# Replacements in a nanobody against an ABM domain protein

A loop leucine, flanked by a glycine and an aspartate, marks this site on the target, an ABM domain-containing protein from Actinomycetota. The structures and binding outcomes here are predictions, with no measurements behind them.

Target sequence: MAIAVLVDNPAGSQEVYEKVRAQLGLDAPPGGIFHAAGPSPNGGWRVMEVWESEEDARRFREERLMPAFDAAGVPRPPSPPEIWQLHNYMT

Starting nanobody: EVQLVESGGGLVQPGGSLTLSCAASGFSLRLREVAWYRQAPGKKRELVAFINIDDKASYMDSVKGRFTISRDNAKNSVYLQMNSLRAEDTAVYYCAAKWEGRWGPSWGQGTLVTVSS

Co-folded model of the target and the binder:
Amino acid sequence: MAIAVLVDNPAGSQEVYEKVRAQLGLDAPPGGIFHAAGPSPNGGWRVMEVWESEEDARRFREERLMPAFDAAGVPRPPSPPEIWQLHNYMT
Amino acid sequence: EVQLVESGGGLVQPGGSLTLSCAASGFSLRLREVAWYRQAPGKKRELVAFINIDDKASYMDSVKGRFTISRDNAKNSVYLQMNSLRAEDTAVYYCAAKWEGRWGPSWGQGTLVTVSS
């Protein structure tokens, strides 16, 4: 069942986001369906994603995303993602 | 018809140079993020170089100082200048451009680079 991921990073910014993206590239990770990111209404940076499964999202976070933060020289987000099951999504 | 077409691959000796081109037709590369990837036989596809909409470039560690990505909006093209080529650079090289509305880029068909004596 597809799942949604929400990450709010108070220390995030467009600059930080782009540094990390430069490490990751443009390809969709296995199980990745949708990715959107922008300034959070509450300050900082917000990422919203849809994944085929929580396992795929967790694998990407651990194996690619967190190393990309490290490689970009930026602090990892301090909070875990919010995750919930989706009844439906459309793109 | 929307296409990305890579060209410029071929056989070259170690230490040689090649320029790869990625030309878009049916859409503009202006204000799009573009990346070069490569895939050697039996290996995972890997990100080689990335250029953002402000023409800021980044590279994988093993090609830094040897490869340069650049954009020419007048020709609707992105290039990869590859210098000091090594045997381990042998791969099919793919151009990829960011595509709105989905996770994942538009891909070209690839161009083969062989570095051999």
């Amino acid at each position: 069942m597809a799942i949604a991921v929400l990450v709010d990073n108070p220390a995030g910014s467009q600059e930080v986001y782009e540094k990390v993206r430069a490490q990751l590239g443009l390809d969709a990770p296995p199980g990745g369906i949708f990715h959107a990111a922008g300034p959070s209404p509450n300050g900082g940076w917000r990422v919203m994603e849809v994944w085929e499964s929580e396992e795929d999202a967790r694998r990407f976070r651990e194996e690619r995303l967190m190393p990309a933060f490290d490689a970009a020289g930026v602090p990892r987000p301090p909070s875990p993602p919010e995750i919930w099951q989706l009844h439906n999504y459309m793109t | 018809e929307v296409q990305l077409v890579e060209s410029g691959g071929g056989l070259v000796q170690p230490g040689g140079s090649l320029t790869l081109s990625c030309a878009a037709s049916g859409f503009s590369l202006r204000l799009r993020e573009v990346a070069w990837y490569r895939q050697a036989p039996g290996k995972k596809r890997e990100l080689v170089a990335f250029i953002n909409i402000d023409d800021k470039a980044s590279y994988m560690d093993s090609v830094k100082g040897r490869f340069t990505i650049s954009r020419d909006n007048a020709k609707n093209s992105v290039y990869l200048q590859m210098n000091s080529l090594r045997a381990e650079d042998t791969a099919v090289y793919y151009c990829a451009a960011k595509w709105e509305g989905r996770w994942g880029p538009s891909w070209g068909q690839g161009t083969l680079v062989t570095v051999s004596s």

Numbering is sequential along each chain, with no antibody scheme. The leucine, target L26, initially meets binder A35, F50 and P105, while binder E33 forms a salt bridge with target R21. Every replacement is made in the incumbent, the best binder so far.

## Design 1: V34M and W103L

Together, V34M and W103L are predicted to weaken binding. In CDR1, binder V34 only grazes target L26, but W103 in CDR3 lies against target A28, P29, G32 through H35, E49 and W51. The variant has no reliable pose. Leucine probably covers less of that broad surface, although the methionine may also matter.

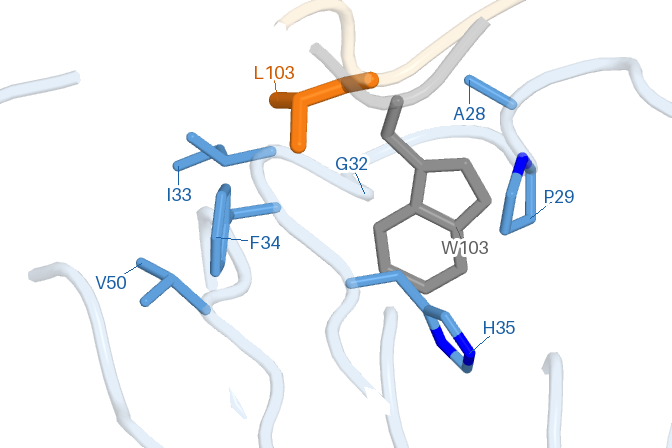
W103L overlaid on the earlier pose near target P29, I33, F34 and H35, with the old side chain gray, the new orange and the target blue. Here and below, any dashes link polar atoms that lie close in one sampled model; the discussion ignores those that don't recur across predictions.

## Design 2: A97K and P105T

With A97K and P105T in CDR3, the nanobody is less likely to bind, by the model. Binder A97 brushes target L26, and P105 rests on target L26 and D27. The new contacts are uncertain. A long, charged lysine may suit the leucine's surroundings poorly, but neither replacement is tested alone.

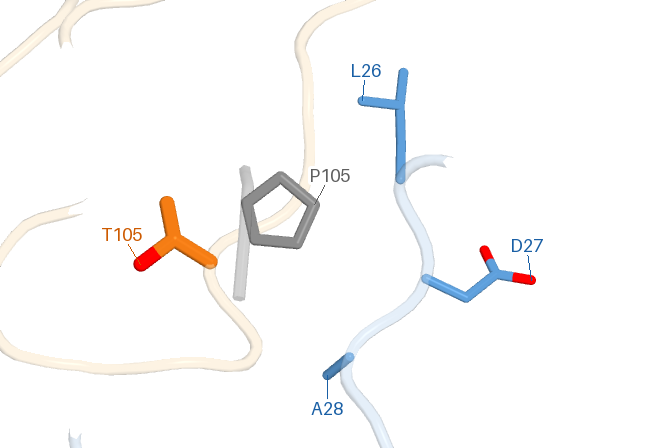
P105T beside target L26, D27 and A28.

## Design 3: I53P

I53P in CDR2 is predicted to be deleterious. Binder I53 has no lasting target contact and the variant cannot be placed reliably, so contacts offer no explanation. Proline might distort the loop.

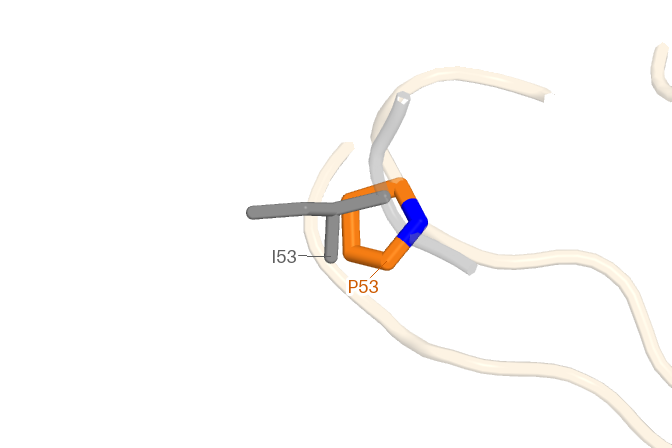
I53P overlaid on the earlier pose, with no target residue near enough to show.

## Design 4: A97V and G104L

The CDR3 pair A97V and G104L is predicted to destabilize the complex, leaving the starting nanobody as incumbent. Both original residues lightly touch target L26, and binder G104 also skims target A28. No dependable pose emerges, perhaps because the larger side chains lack room or the loop needs glycine's flexibility.

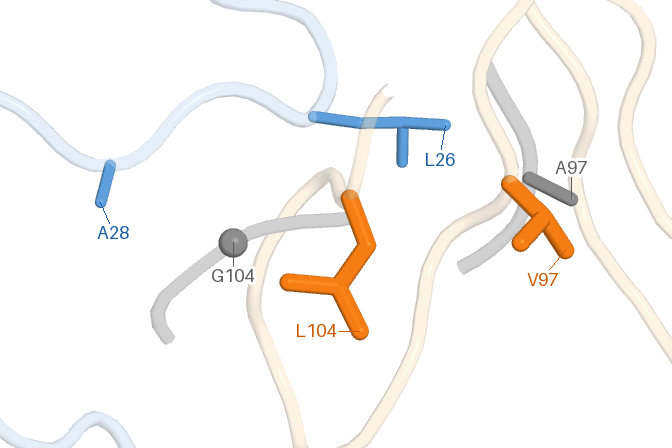
G104L and A97V overlaid on the earlier pose near target L26 and A28.

## Design 5: N52S and D54S

N52S and D54S in CDR2 are predicted to strengthen binding greatly. Neither original residue holds a steady contact, whereas both serines hydrogen-bond to E18 on the target's helix. Binder S52 also packs against it, and S54 adds a backbone hydrogen bond. Small hydroxyl donors suit a carboxylate, and removing the aspartate may ease repulsion, though the credit cannot be divided.

Elsewhere, binder R45 gains a salt bridge with target D27, binder F50 meets target R21, and binder Y37 loses its hydrogen bonds and packing with target D27. This design becomes the incumbent.

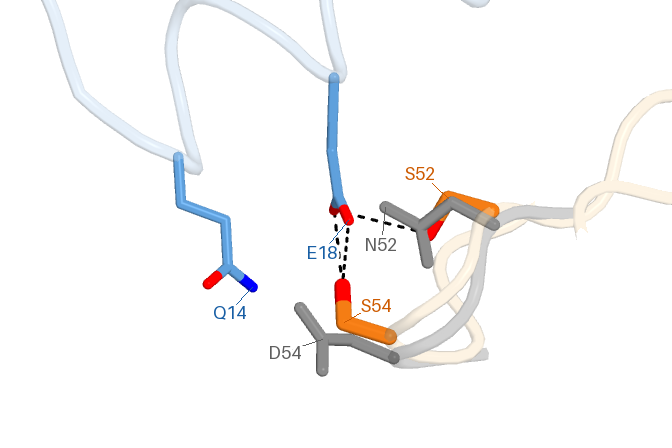
D54S and N52S near target Q14 and E18, with the old binder overlaid on the new pose.

## Design 6: S54P and R102I

Combining S54P with R102I is predicted to be strongly deleterious. Binder S54 hydrogen-bonds to target E18, while R102 in CDR3 only brushes target I33 and T91. The new pose is uncertain. Proline has neither a hydroxyl nor a backbone NH to donate, a plausible cause, though R102I may contribute.

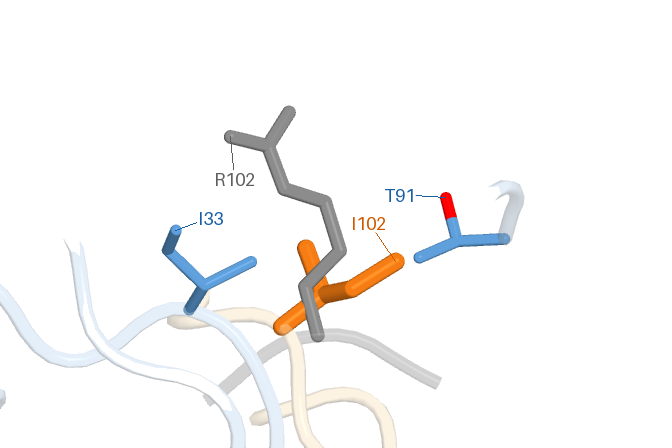
R102I beside target I33 and T91.

## Design 7: R102M and P105W

By the model, R102M and P105W make the nanobody far less likely to bind. Binder R102 is peripheral, but P105 sits directly against target L26. Tryptophan may be too bulky there, a tentative reading given the paired replacements and the lack of a trustworthy pose.

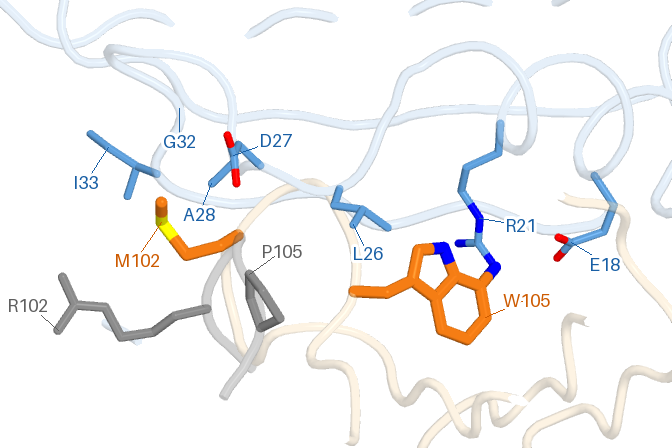
R102M and P105W with target residues including R21, L26, D27 and I33.

## Design 8: L29V

L29V in CDR1 is predicted to weaken binding sharply. Binder L29 makes no persistent target contact, and the variant's placement is unresolved. Contacts do not explain this result; the leucine may support its own loop.

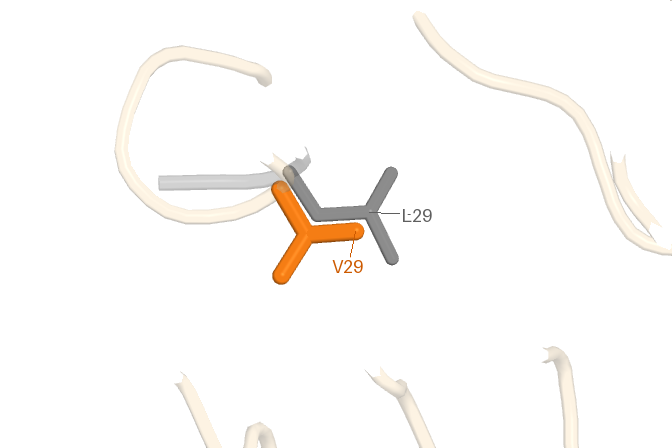
L29V overlaid on the earlier pose, with no target residue close enough to draw.

## Design 9: I53P and S54F

Pairing I53P with S54F is predicted to destabilize the complex severely. Binder I53 now grazes target E18, next to the hydrogen bonds from S54. No reliable pose remains. Phenylalanine cannot replace the serine's hydroxyl, and the proline, already unfavorable alone, may compound the loss.

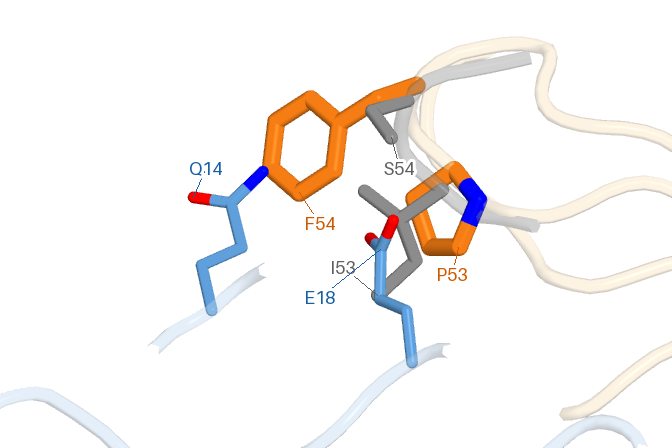
S54F and I53P overlaid on the earlier pose near target Q14 and E18.

## Design 10: S52D and A97D

A nanobody carrying S52D and A97D is much less likely to bind, by the model. Binder S52 hydrogen-bonds to target E18, and binder A97 borders target L26. The new contacts are unknown, but the incumbent's geometry would put one carboxylate near a like charge and the other beside a hydrophobic side chain. Either could be costly.

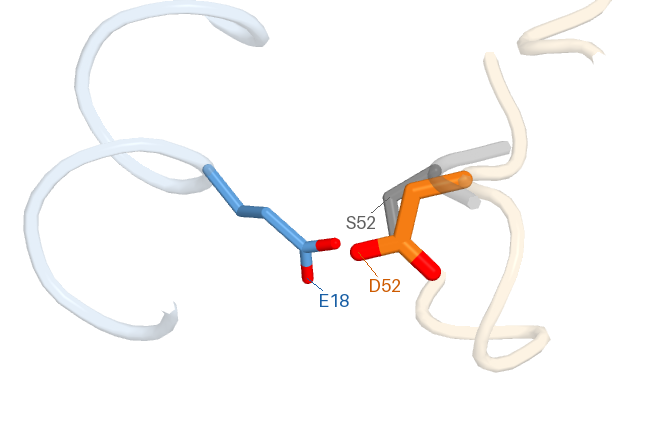
S52D overlaid on the earlier pose beside target E18.

## Design 11: K56S and P105S

K56S with P105S is predicted to weaken binding greatly. Binder K56 in CDR2 lightly touches target E15 and E18, while binder P105 leans on target L26. The variant has no settled pose. Losing a positive charge near these glutamates may hurt, but this pair does not isolate that effect.

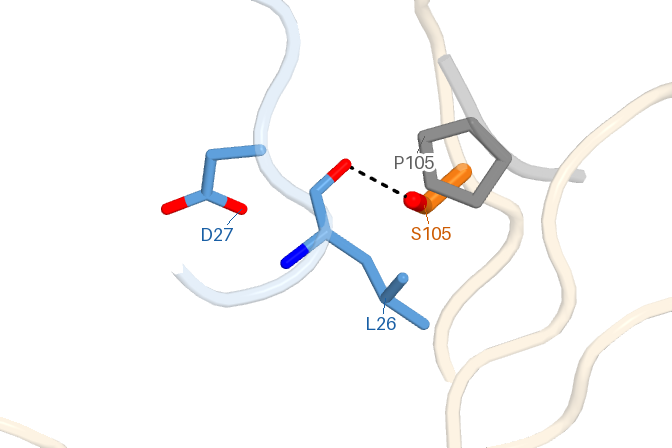
P105S beside target L26 and D27.

## Design 12: P105A

On its own, P105A is predicted to be beneficial. Alanine packs against target L26 as proline does, while binder E33 loses its packing on that leucine. The contacts do not account for the gain, though CDR3 may settle better without the proline ring. The incumbent now includes A105.

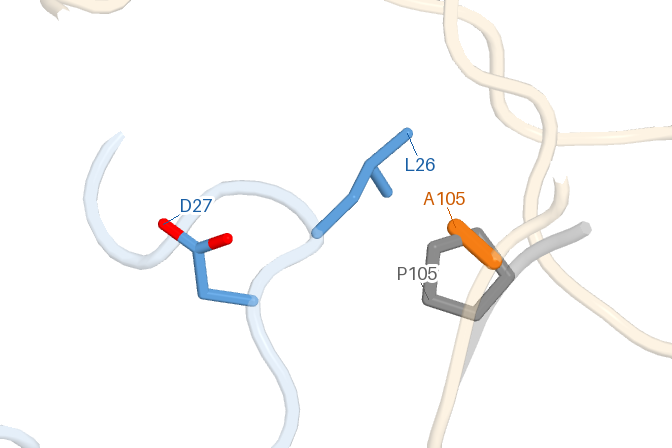
P105A beside target L26 and D27.

## Design 13: S52N and W103Y

S52N and W103Y are predicted to destabilize the complex greatly. In the incumbent, S52 engages target E18, and W103 spans target P29, G32 through H35, W51 and F60, with a hydrogen bond to the target's F34 backbone. The variant cannot be positioned with confidence. Tyrosine may underfill that surface, and asparagine may forfeit the serine's bond.

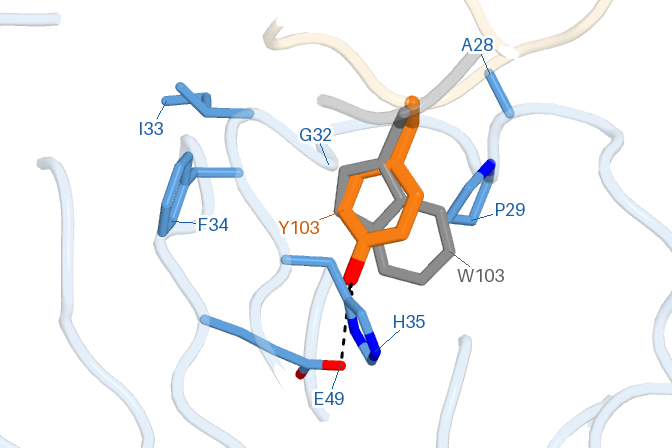
W103Y among target residues including P29, I33, F34, H35 and E49.

## Design 14: I53A and G101P

The combination of I53A and G101P is predicted to be highly deleterious. Binder I53 skims target E18, and G101 in CDR3 skims target F34. These faint contacts explain little, and the new pose is unreliable. Altered shape in either loop is one possibility.

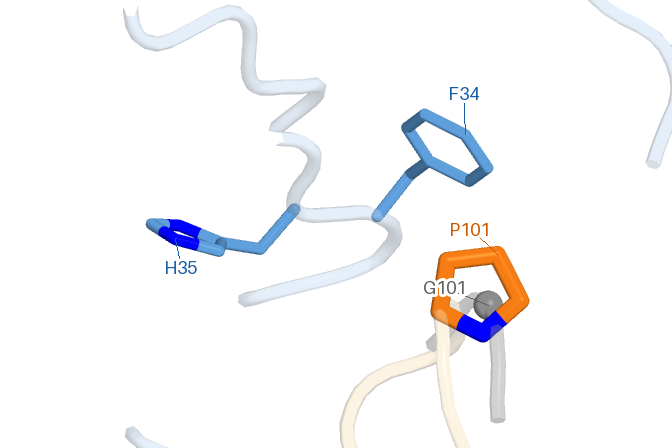
G101P beside target F34 and H35.

## Design 15: K98S and A105S

In CDR3, K98S and A105S are predicted to stabilize the complex. Binder K98 brushes target R21 and L26, whereas S98 brushes only the leucine. Binder S105 trades alanine's packing for a hydrogen bond to the target's L26 backbone. Binder E33 and A96 also gain packing on that leucine, and binder W103 forms a backbone-to-backbone hydrogen bond with target I33.

The new hydroxyl bond and less positive charge near target R21 may both help, and both serines join the incumbent. Since S105 is accommodated here, design 11 more likely reflects K56S or the surrounding sequence.

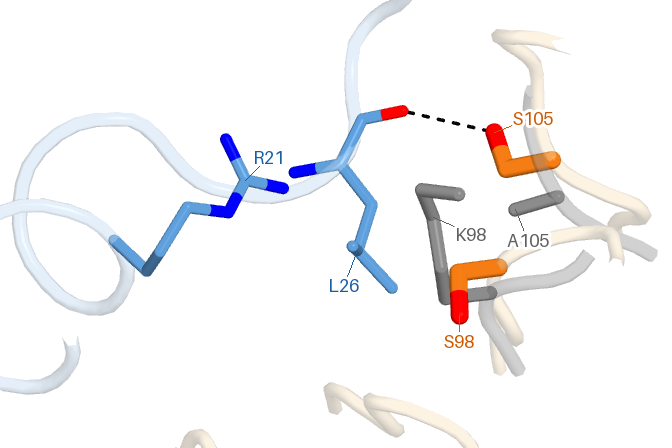
A105S and K98S beside target R21 and L26.

## Design 16: F50V

F50V in CDR2 leaves the nanobody far less likely to bind, by the model. Binder F50 lies across target R21, A22 and L26, linking helix and loop. The variant yields no dependable pose, and valine is probably too short to span that surface. The incumbent keeps F50.

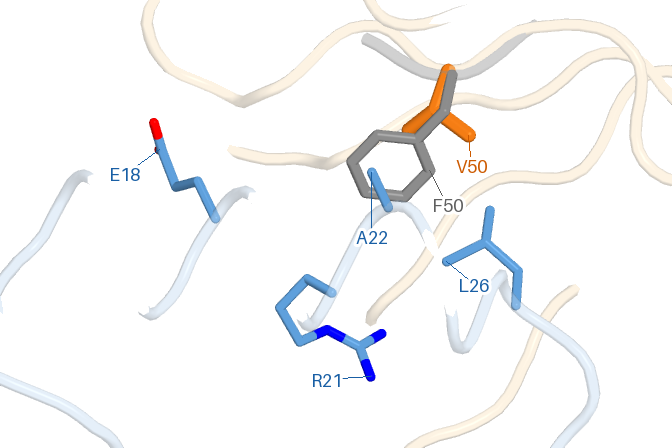
F50V overlaid on the earlier pose near target E18, R21, A22 and L26.

## The resulting nanobody

Design 15 is the best overall and, by the model, far more likely to bind than the start. It carries N52S, D54S, K98S and P105S, the last reached through alanine.

Final sequence: EVQLVESGGGLVQPGGSLTLSCAASGFSLRLREVAWYRQAPGKKRELVAFISISDKASYMDSVKGRFTISRDNAKNSVYLQMNSLRAEDTAVYYCAASWEGRWGSSWGQGTLVTVSS

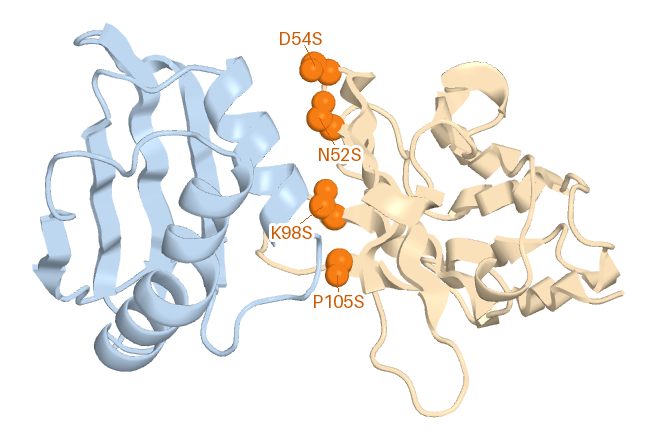
The whole final complex, with the target pale blue, the binder pale orange and side chains that differ from the start as orange spheres.

## What this target wants from a binder

The predictions favor surrounding target L26 with binder E33, A35, F50 and A96, while binder Y37 and S105 hydrogen-bond to its backbone. Binder position 105 does best with a small residue, alanine alone or serine alongside S98. Large aromatics appear to carry the packing, with binder F50 reaching the helix and W103 covering the target's strands and adjoining loop. The target's charged residues favor complementary partners: binder S52 and S54 for target E18, binder E33 for target R21, and binder R45 for target D27.

The predictions disfavor shrinking binder F50 or L29 and placing proline at 53. Less certainly, because the evidence comes from pairs, they also argue against shrinking binder W103, removing K56, losing the hydroxyls at 52 and 54, putting proline at 101, or introducing bulky side chains at 97, 104 or 105.